Editing a nanobody against a HmuY-like protein

The surface this nanobody covers is a patch of short strands and loops on a heme-binding HmuY-like protein from Dyadobacter. It mixes hydrophobic side chains with charged ones, mostly acidic.

The target sequence: MISQSIILNLLGLSLLGAPLPSDNPQNVAAEEKLIRDLDARQGSFTYFDLDKGEIVADSSENHWDIAFSKTRIVLNGGIHGSGSVQGQVLPTSFEALRQVPTDGFKSDTDTSAAIPYGSGNGWYTYDMRFHAIVALPDRSIIVKTTEGRYVKIQIKSYYKGAPEDIPSEESSFYTFRYSSADAEGHF

The starting nanobody: QVQLVESGGGLVQAGGSLRLSCAASGSISSFLSLGWYRQAPGKQRELVAVIYSTGTTTYADSVEGRSTISSDNAKNTVYLQLSSLKPEDTAVYYCNAYELTKRRRSRLYDYWGQGTQVTVSS

In silico complex, binder last:
């Protein structure tokens, strides 16, 4: 049975006349997803598909978007793959990031990383007193995936179980959340 | 519990300079980061500059090349020098600090000042 809200939506569209060019299934922002304890301890990368929300065992399948190895995060583009994934790190919290930026997206190169490596340069800083990798709550990663969606990402923890007391013995386990922008670029 | 107090805001002509100061009630040598954020009317708070305990600094693109963040551990103060000021720099500027601690409630604390108004006139 078609609800009253569906009828109201159709009337709203007809009042605008010709269909808007941005009216498609991406107008509804995707729900936030949480990934727990992604294992990045190996000397090789753990590959992840942000559109499907799953680890990619064979990176040659070329649908992975983002990959993790210890503190390093790389994208499927530039020197790391042919997927044309671009990204950047914004000095904005996950909650405060409401709009896809109009510039600043880049691919990984020999001399430049889309997700900068090193303490204070990207998503984390190193606390020298406690020897801890601290995910920065005022930093968000944003990527354009292989499927052309814009996704914002917050790294919440670098330690297995996302403990409050860090460092813990089992480092290089990523817990992160992400969500996709709608067709207008709103989160 | 650390308190942060900003000073040095005010009216300035476009092209001018200001130095903002943020005095902490305790030692700043234990902070993970110290920084400045700003919020213009009707806009979200945004990062201006941050200095981390490692010495690394980060600047927003809009102020890079015309701002300098620094700290004085002896005075427990962090500074933001702004130059070549533009009307779009008009905002309330907030001092911020992050500290990793072993307190029972939270392992990462953030502290915020009350803000200081900067107004850039043309």
């Amino acid at each position: 049975m078609i609800s009253q809200s569906i009828i109201l939506n159709l009337l709203g569209l007809s009042l605008l006349g010709a269909p808007l060019p941005s009216d498609n299934p991406q107008n509804v922002a995707a729900e936030e997803k949480l990934i727990r304890d992604l294992d990045a301890r190996q000397g090789s990368f753990t590959y992840f598909d942000l559109d499907k929300g799953e680890i990619v065992a064979d990176s040659s399948e070329n649908h992975w978007d983002i990959a993790f190895s210890k503190t390093r995060i790389v994208l499927n583009g530039g020197i790391h793959g042919s997927g044309s994934v671009q990204g950047q790190v914004l000095p904005t919290s996950f909650e405060a990031l409401r709009q896809v930026p109009t510039d600043g997206f880049k691919s990984d190169t020999d001399t430049s990383a889309a997700i900068p490596y090193g303490s204070g340069n990207g998503w984390y800083t190193y606390d020298m007193r406690f020897h801890a990798i601290v995910a920065l709550p005022d930093r968000s990663i944003i990527v354009k995936t292989t499927e052309g969606r814009y996704v914002k990402i917050q790294i919440k923890s670098y330690y297995k179980g996302a403990p409050e007391d860090i460092p813990s013995e089992e480092s290089s386990f990523y817990t992160f959340r992400y969500s996709s922008a709608d067709a207008e670029g709103h989160f | 519990q650390v308190q942060l107090v900003e000073s040095g805001g005010g009216l300035v002509q476009a092209g001018g300079s200001l130095r903002l100061s943020c005095a902490a009630s305790g030692s700043i040598s234990s902070f993970l980061s110290l920084g400045w954020y700003r919020q213009a009317p009707g806009k979200q708070r945004e990062l201006v500059a941050v200095i981390y305990s490692t010495g690394t600094t980060t600047y927003a693109d809009s102020v890079e090349g015309r701002s300098t963040i620094s700290s004085d551990n002896a005075k427990n103060t962090v500074y933001l020098q702004l130059s070549s000021l533009k009307p779009e720099d008009t905002a309330v500027y907030y001092c911020n600090a992050y500290e990793l601690t072993k307190r029972r409630r939270s392992r990462l604390y953030d502290y915020w000042g009350q803000g200081t108004q900067v107004t850039v006139s043309s």

Numbering runs sequentially along each chain, without an antibody scheme. All structures and effects here are computed, and none has been confirmed by experiment. Each mutant is compared with the parent, the best design up to that point.

The first mutant changes leucine 32 to tryptophan, tyrosine 52 to phenylalanine and tyrosine 98 to glutamate, and is predicted to be severely damaging. No reliable complex emerges. In the parent, Leu32 of CDR1 rests against the target's Thr125, Asp127 and Val134, where tryptophan may be too bulky. Glutamate in CDR3 could also be repelled by the target's Asp138.

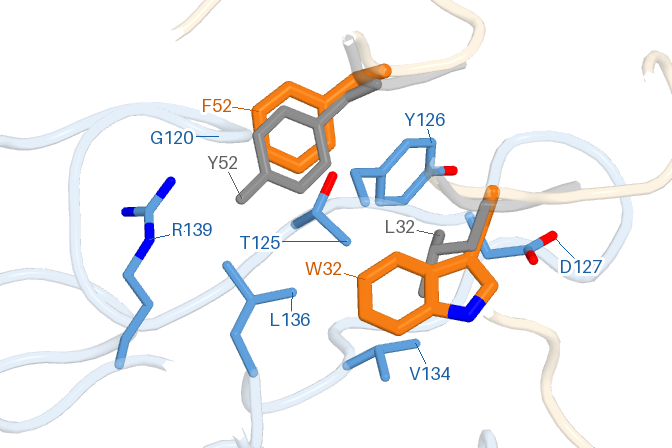
Leucine 32 to tryptophan and tyrosine 52 to phenylalanine on the parent's pose near target Thr125 and Arg139, with old side chains gray, new ones orange and target residues blue. Here and below, any dashes link polar atoms that lie close in one sampled model; the text follows the consensus of the predictions, so the two can differ.

Changing serine 30 to asparagine, leucine 32 to valine and tyrosine 98 to histidine is predicted to weaken binding. The pose is uncertain, but shorter side chains might lose Leu32's reach to target Val134 and Tyr98's contact with target Pro137.

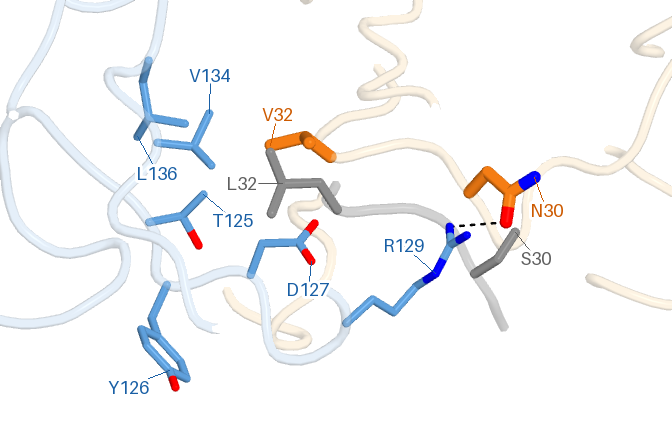
Leucine 32 to valine and serine 30 to asparagine, near target Asp127, Arg129 and Val134.

With lysine 102 to arginine and leucine 108 to methionine, both in CDR3, the mutant underperforms badly in silico. The parent's Lys102 forms a salt bridge with target Asp165, and its Leu108 lies against target Val134 and Pro137. Both edits are conservative, and without a dependable pose the loss is unexplained.

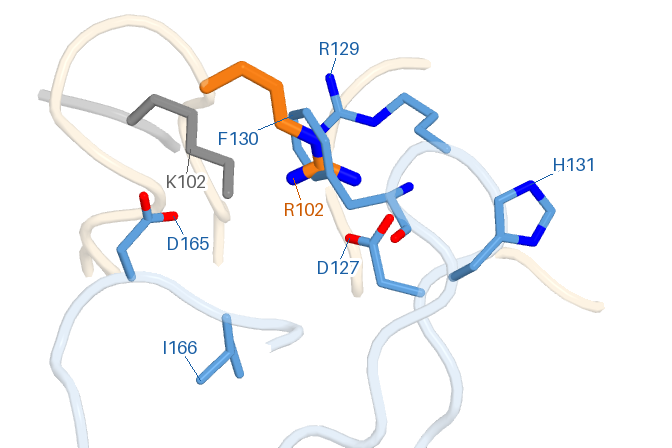
Lysine 102 to arginine on the parent's pose, near target Phe130 and Asp165.

Tyrosine 98 to arginine plus glutamate 99 to isoleucine is predicted to be damaging. The edits remove a ring that touches target Pro137 and an acid that grazes target Arg129. What replaces those contacts is unclear, since the model cannot place the binder with confidence.

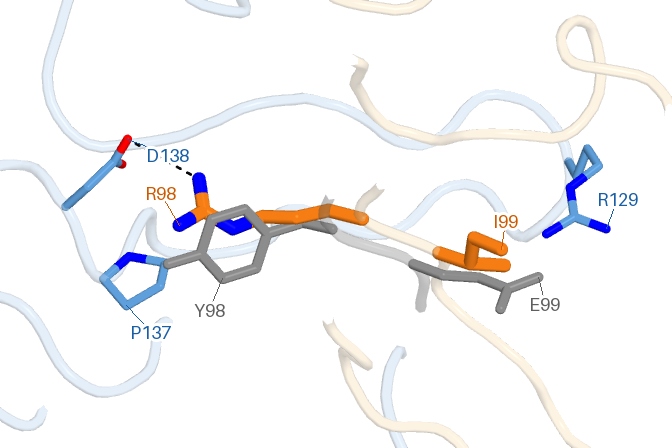
Tyrosine 98 to arginine and glutamate 99 to isoleucine, near target Arg129, Pro137 and Asp138.

Next come leucine 32 to methionine and leucine 108 to phenylalanine, which are predicted to weaken binding sharply. Both leucines touch target Val134. Their replacements are hydrophobic too, so shape may matter here, though there is no trustworthy pose to confirm it.

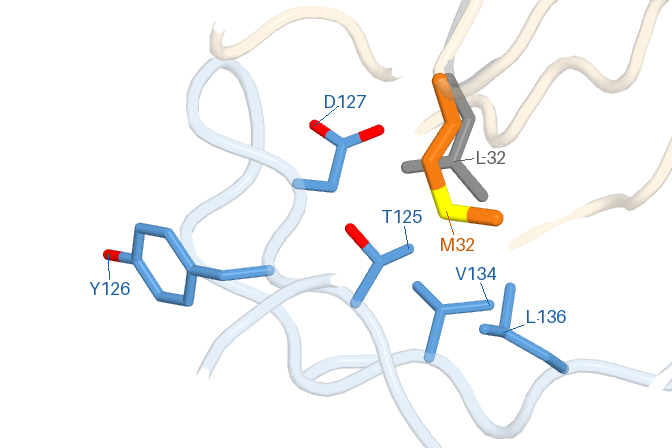
Leucine 32 to methionine on the parent's pose, near target Thr125, Asp127 and Val134.

Pairing tyrosine 52 to phenylalanine with threonine 101 to glycine is predicted to be highly advantageous, and this mutant becomes the parent. In CDR2, Phe52 gives up the hydrogen bond to target Arg139 but keeps the ring against target Gly120, Thr125 and Leu136. Position 101 makes no lasting contact before or after, yet CDR3 rearranges. Leu100 trades target Ile166 for Val134, Arg104 reaches target Glu164, and Arg105 replaces Lys102 against target Phe130. Glycine's flexibility may allow this, although neither edit is tested alone.

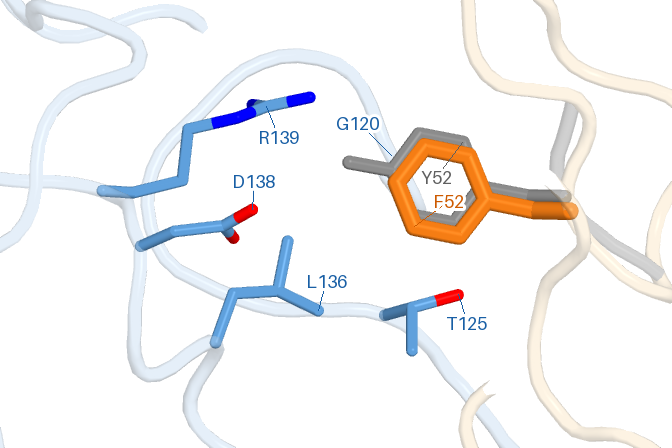
Tyrosine 52 to phenylalanine, near target Gly120, Thr125, Leu136 and Arg139.

The mutant with threonine 56 to valine and tyrosine 98 to arginine outperforms in silico, so both edits carry forward. Val56 keeps the contact with target Gly120. Arg98 exchanges contact with target Pro137 for a salt bridge to Asp138, which loses its hydrogen bond to the binder's Tyr37. The charge pairing plausibly helps. Arginine's earlier poor showing may reflect the accompanying Ile99 or the different parent.

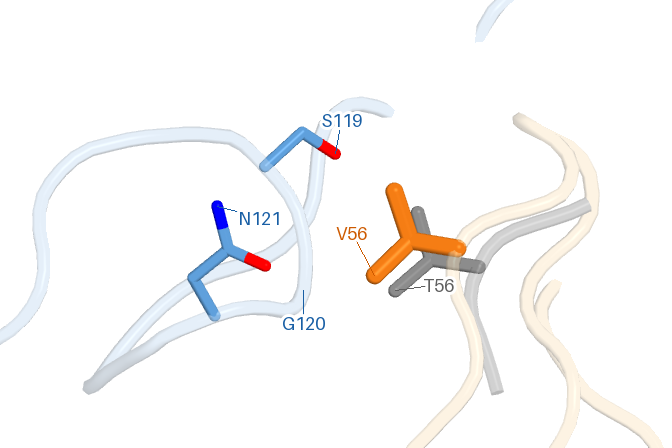
Threonine 56 to valine, near target Ser119, Gly120 and Asn121.

Leucine 100 to asparagine, arginine 105 to tyrosine and leucine 108 to tryptophan are together predicted to be very damaging. No convincing pose remains. The edits put a polar group and a bulky ring where leucines meet target Val134, and remove the charge that pairs with target Asp165. Any of these could be costly.

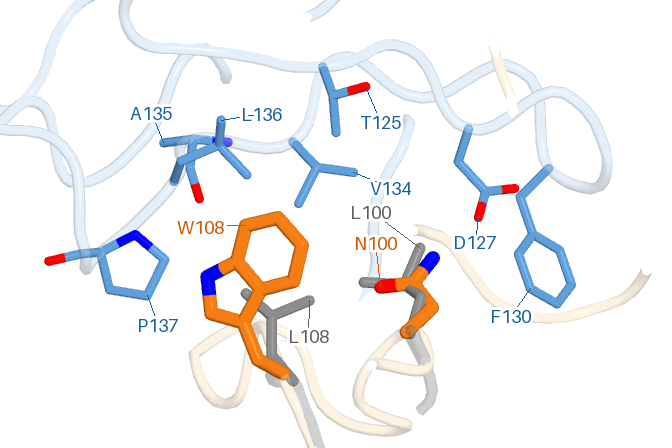
Leucine 108 to tryptophan and leucine 100 to asparagine on the parent's pose, near target Asp127, Val134 and Pro137.

Changing serine 53 to glycine and serine 106 to glutamate is predicted to weaken binding greatly. Ser53 in CDR2 only brushes the target, whereas Ser106 in CDR3 hydrogen-bonds to the backbone of target Pro163 and Glu164. Glu106 loses those bonds, and the binder's Arg105 loses a backbone bond to target Asp165. An added acid is probably unwelcome beside this acidic loop.

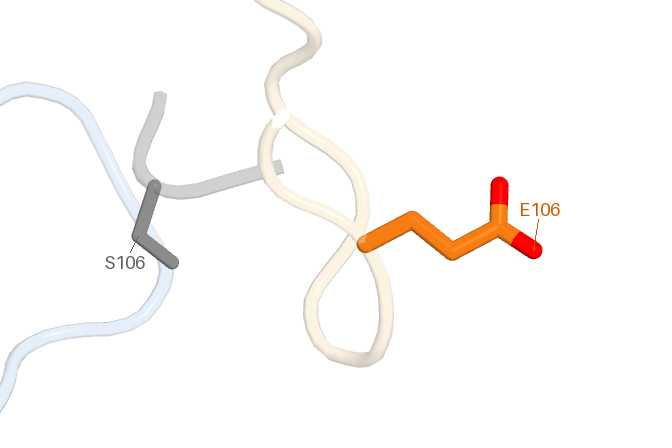
Serine 106 to glutamate, with the old binder laid onto the new pose.

A mutant combining leucine 32 to asparagine and lysine 102 to tyrosine falls far behind the parent in silico. Lys102 by now scarcely reaches target Arg129, so suspicion falls on losing Leu32's hydrophobic contact with the target's strands. The unresolved pose leaves this an inference.

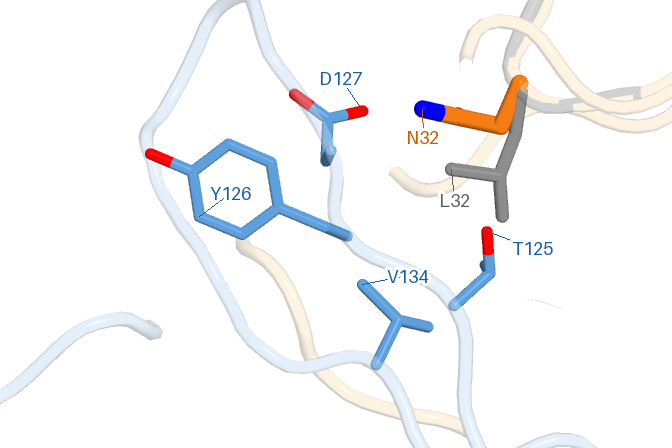
Leucine 32 to asparagine on the parent's pose, near target Thr125, Asp127 and Val134.

Threonine 54 to asparagine, arginine 105 to lysine and serine 106 to leucine are predicted to strengthen binding, and all three are kept. Where Thr54 of CDR2 made only glancing contact, Asn54 hydrogen-bonds to the backbone of target Ser119. Lys105 retains just the salt bridge to target Asp165, while the binder's Arg104 takes over contact with target Phe130. Leu106 gives up serine's side-chain hydrogen bonds but nestles against target Tyr159, Asp165 and Ile166, keeping the backbone bond to Glu164. That added burial may contribute, though the credit cannot be divided.

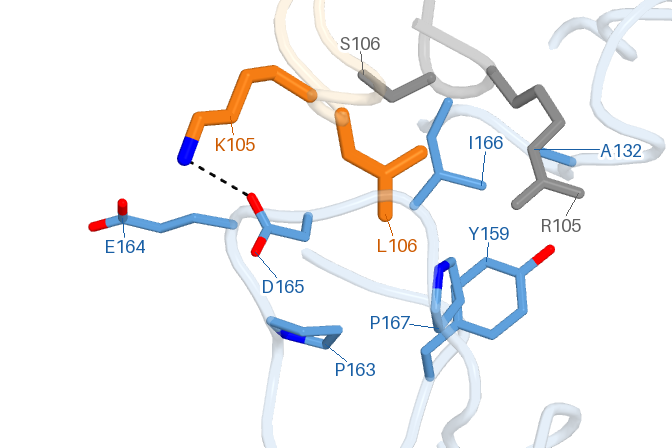
Serine 106 to leucine and arginine 105 to lysine, near target Tyr159, Glu164, Asp165 and Ile166.

For valine 56 to leucine with leucine 100 to arginine, the predicted damage is large. The parent's Val56 sits against target Gly120 and Asn121, and its Leu100 against target Asp127, Phe130 and Val134. Longer side chains may crowd these sites, and arginine brings charge to a partly hydrophobic one, but the mutant's pose is too uncertain to say.

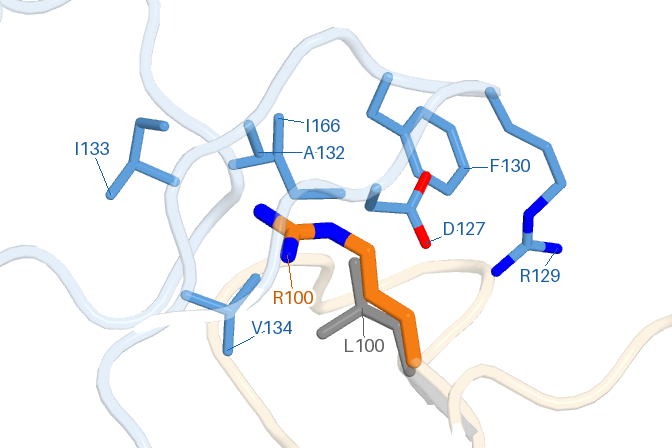
Leucine 100 to arginine on the parent's pose, near target Asp127, Phe130 and Val134.

Swapping arginine 98 to histidine and leucine 106 to valine is predicted to weaken binding substantially. His98 touches target Pro137 but offers Asp138 a hydrogen bond in place of the salt bridge. The shorter Val106 leaves target Tyr159 and meets Phe130. The whole binder shifts, gaining some contacts but pulling Leu32, Leu47 and Phe52 off target Asp127, Pro91 and Gly120, respectively.

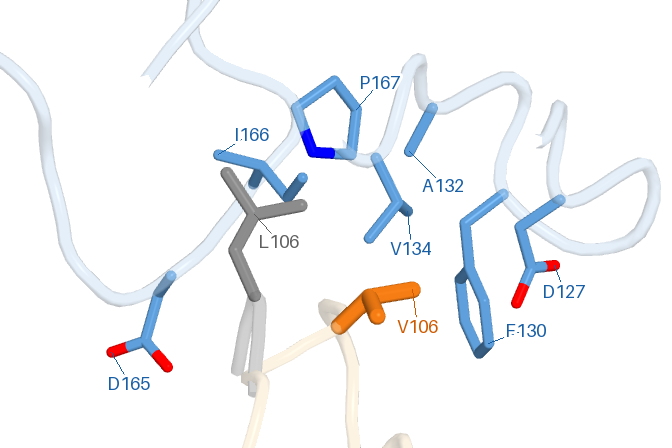
Leucine 106 to valine, near target Phe130, Asp165 and Ile166.

The combination of leucine 32 to histidine, arginine 104 to proline and lysine 105 to glutamate underperforms by a wide margin in silico, with no credible pose. Besides replacing Leu32, it may disrupt Arg104's backbone hydrogen bond with target Ile166, since proline lacks an amide hydrogen. It also turns attraction to target Asp165 into likely repulsion.

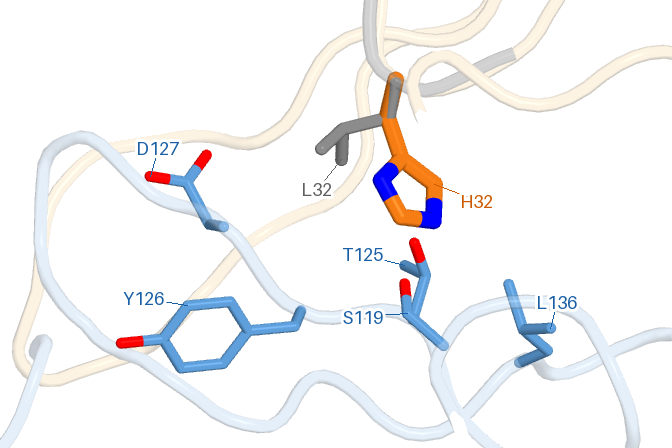
Leucine 32 to histidine on the parent's pose, near target Thr125 and Asp127.

Lysine 105 to arginine with aspartate 110 to glutamate is predicted to be damaging. The salt bridge from position 105 moves from target Asp165 to Glu164, while position 110 makes no stable contact either way. Arginine reaches Asp165 in an earlier parent, so any preference for lysine probably depends on the surrounding loop.

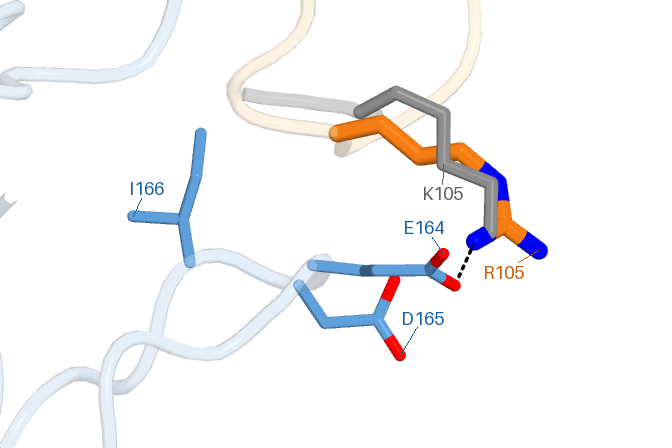
Lysine 105 to arginine, near target Glu164, Asp165 and Ile166.

The best design overall carries Phe52, Asn54, Val56, Arg98, Gly101, Lys105 and Leu106. It far outperforms the start in silico, with a confidently modelled interface.

Its sequence: QVQLVESGGGLVQAGGSLRLSCAASGSISSFLSLGWYRQAPGKQRELVAVIFSNGVTTYADSVEGRSTISSDNAKNTVYLQLSSLKPEDTAVYYCNARELGKRRKLRLYDYWGQGTQVTVSS

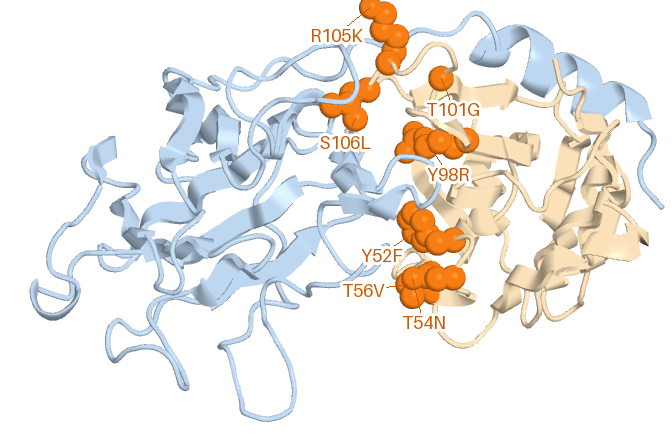
The final complex, with the target pale blue, the binder pale orange and side chains that differ from the start as orange spheres.

Against this target, the predictions favor well-fitted hydrophobic side chains flanked by positive charges. In CDR3, that means leucines at 100 and 108 around target Val134, another at 106 against target Tyr159 and Ile166, arginine at 98 for target Asp138 and lysine at 105 for target Asp165. Arg104 adds backbone bonding to target Ile166, with glycine at 101 possibly easing the loop's fit. In CDR2, phenylalanine at 52 and valine at 56 cover target Gly120, while Asn54 and Thr58 hydrogen-bond to target Ser119 and Arg139.

The predictions argue against acids at binder positions 98, 105 and 106, and against replacing Leu32, Leu100 or Leu108, even with other hydrophobic residues. Every such edit comes with others, so these cautions rest on recurring patterns and not on isolated effects.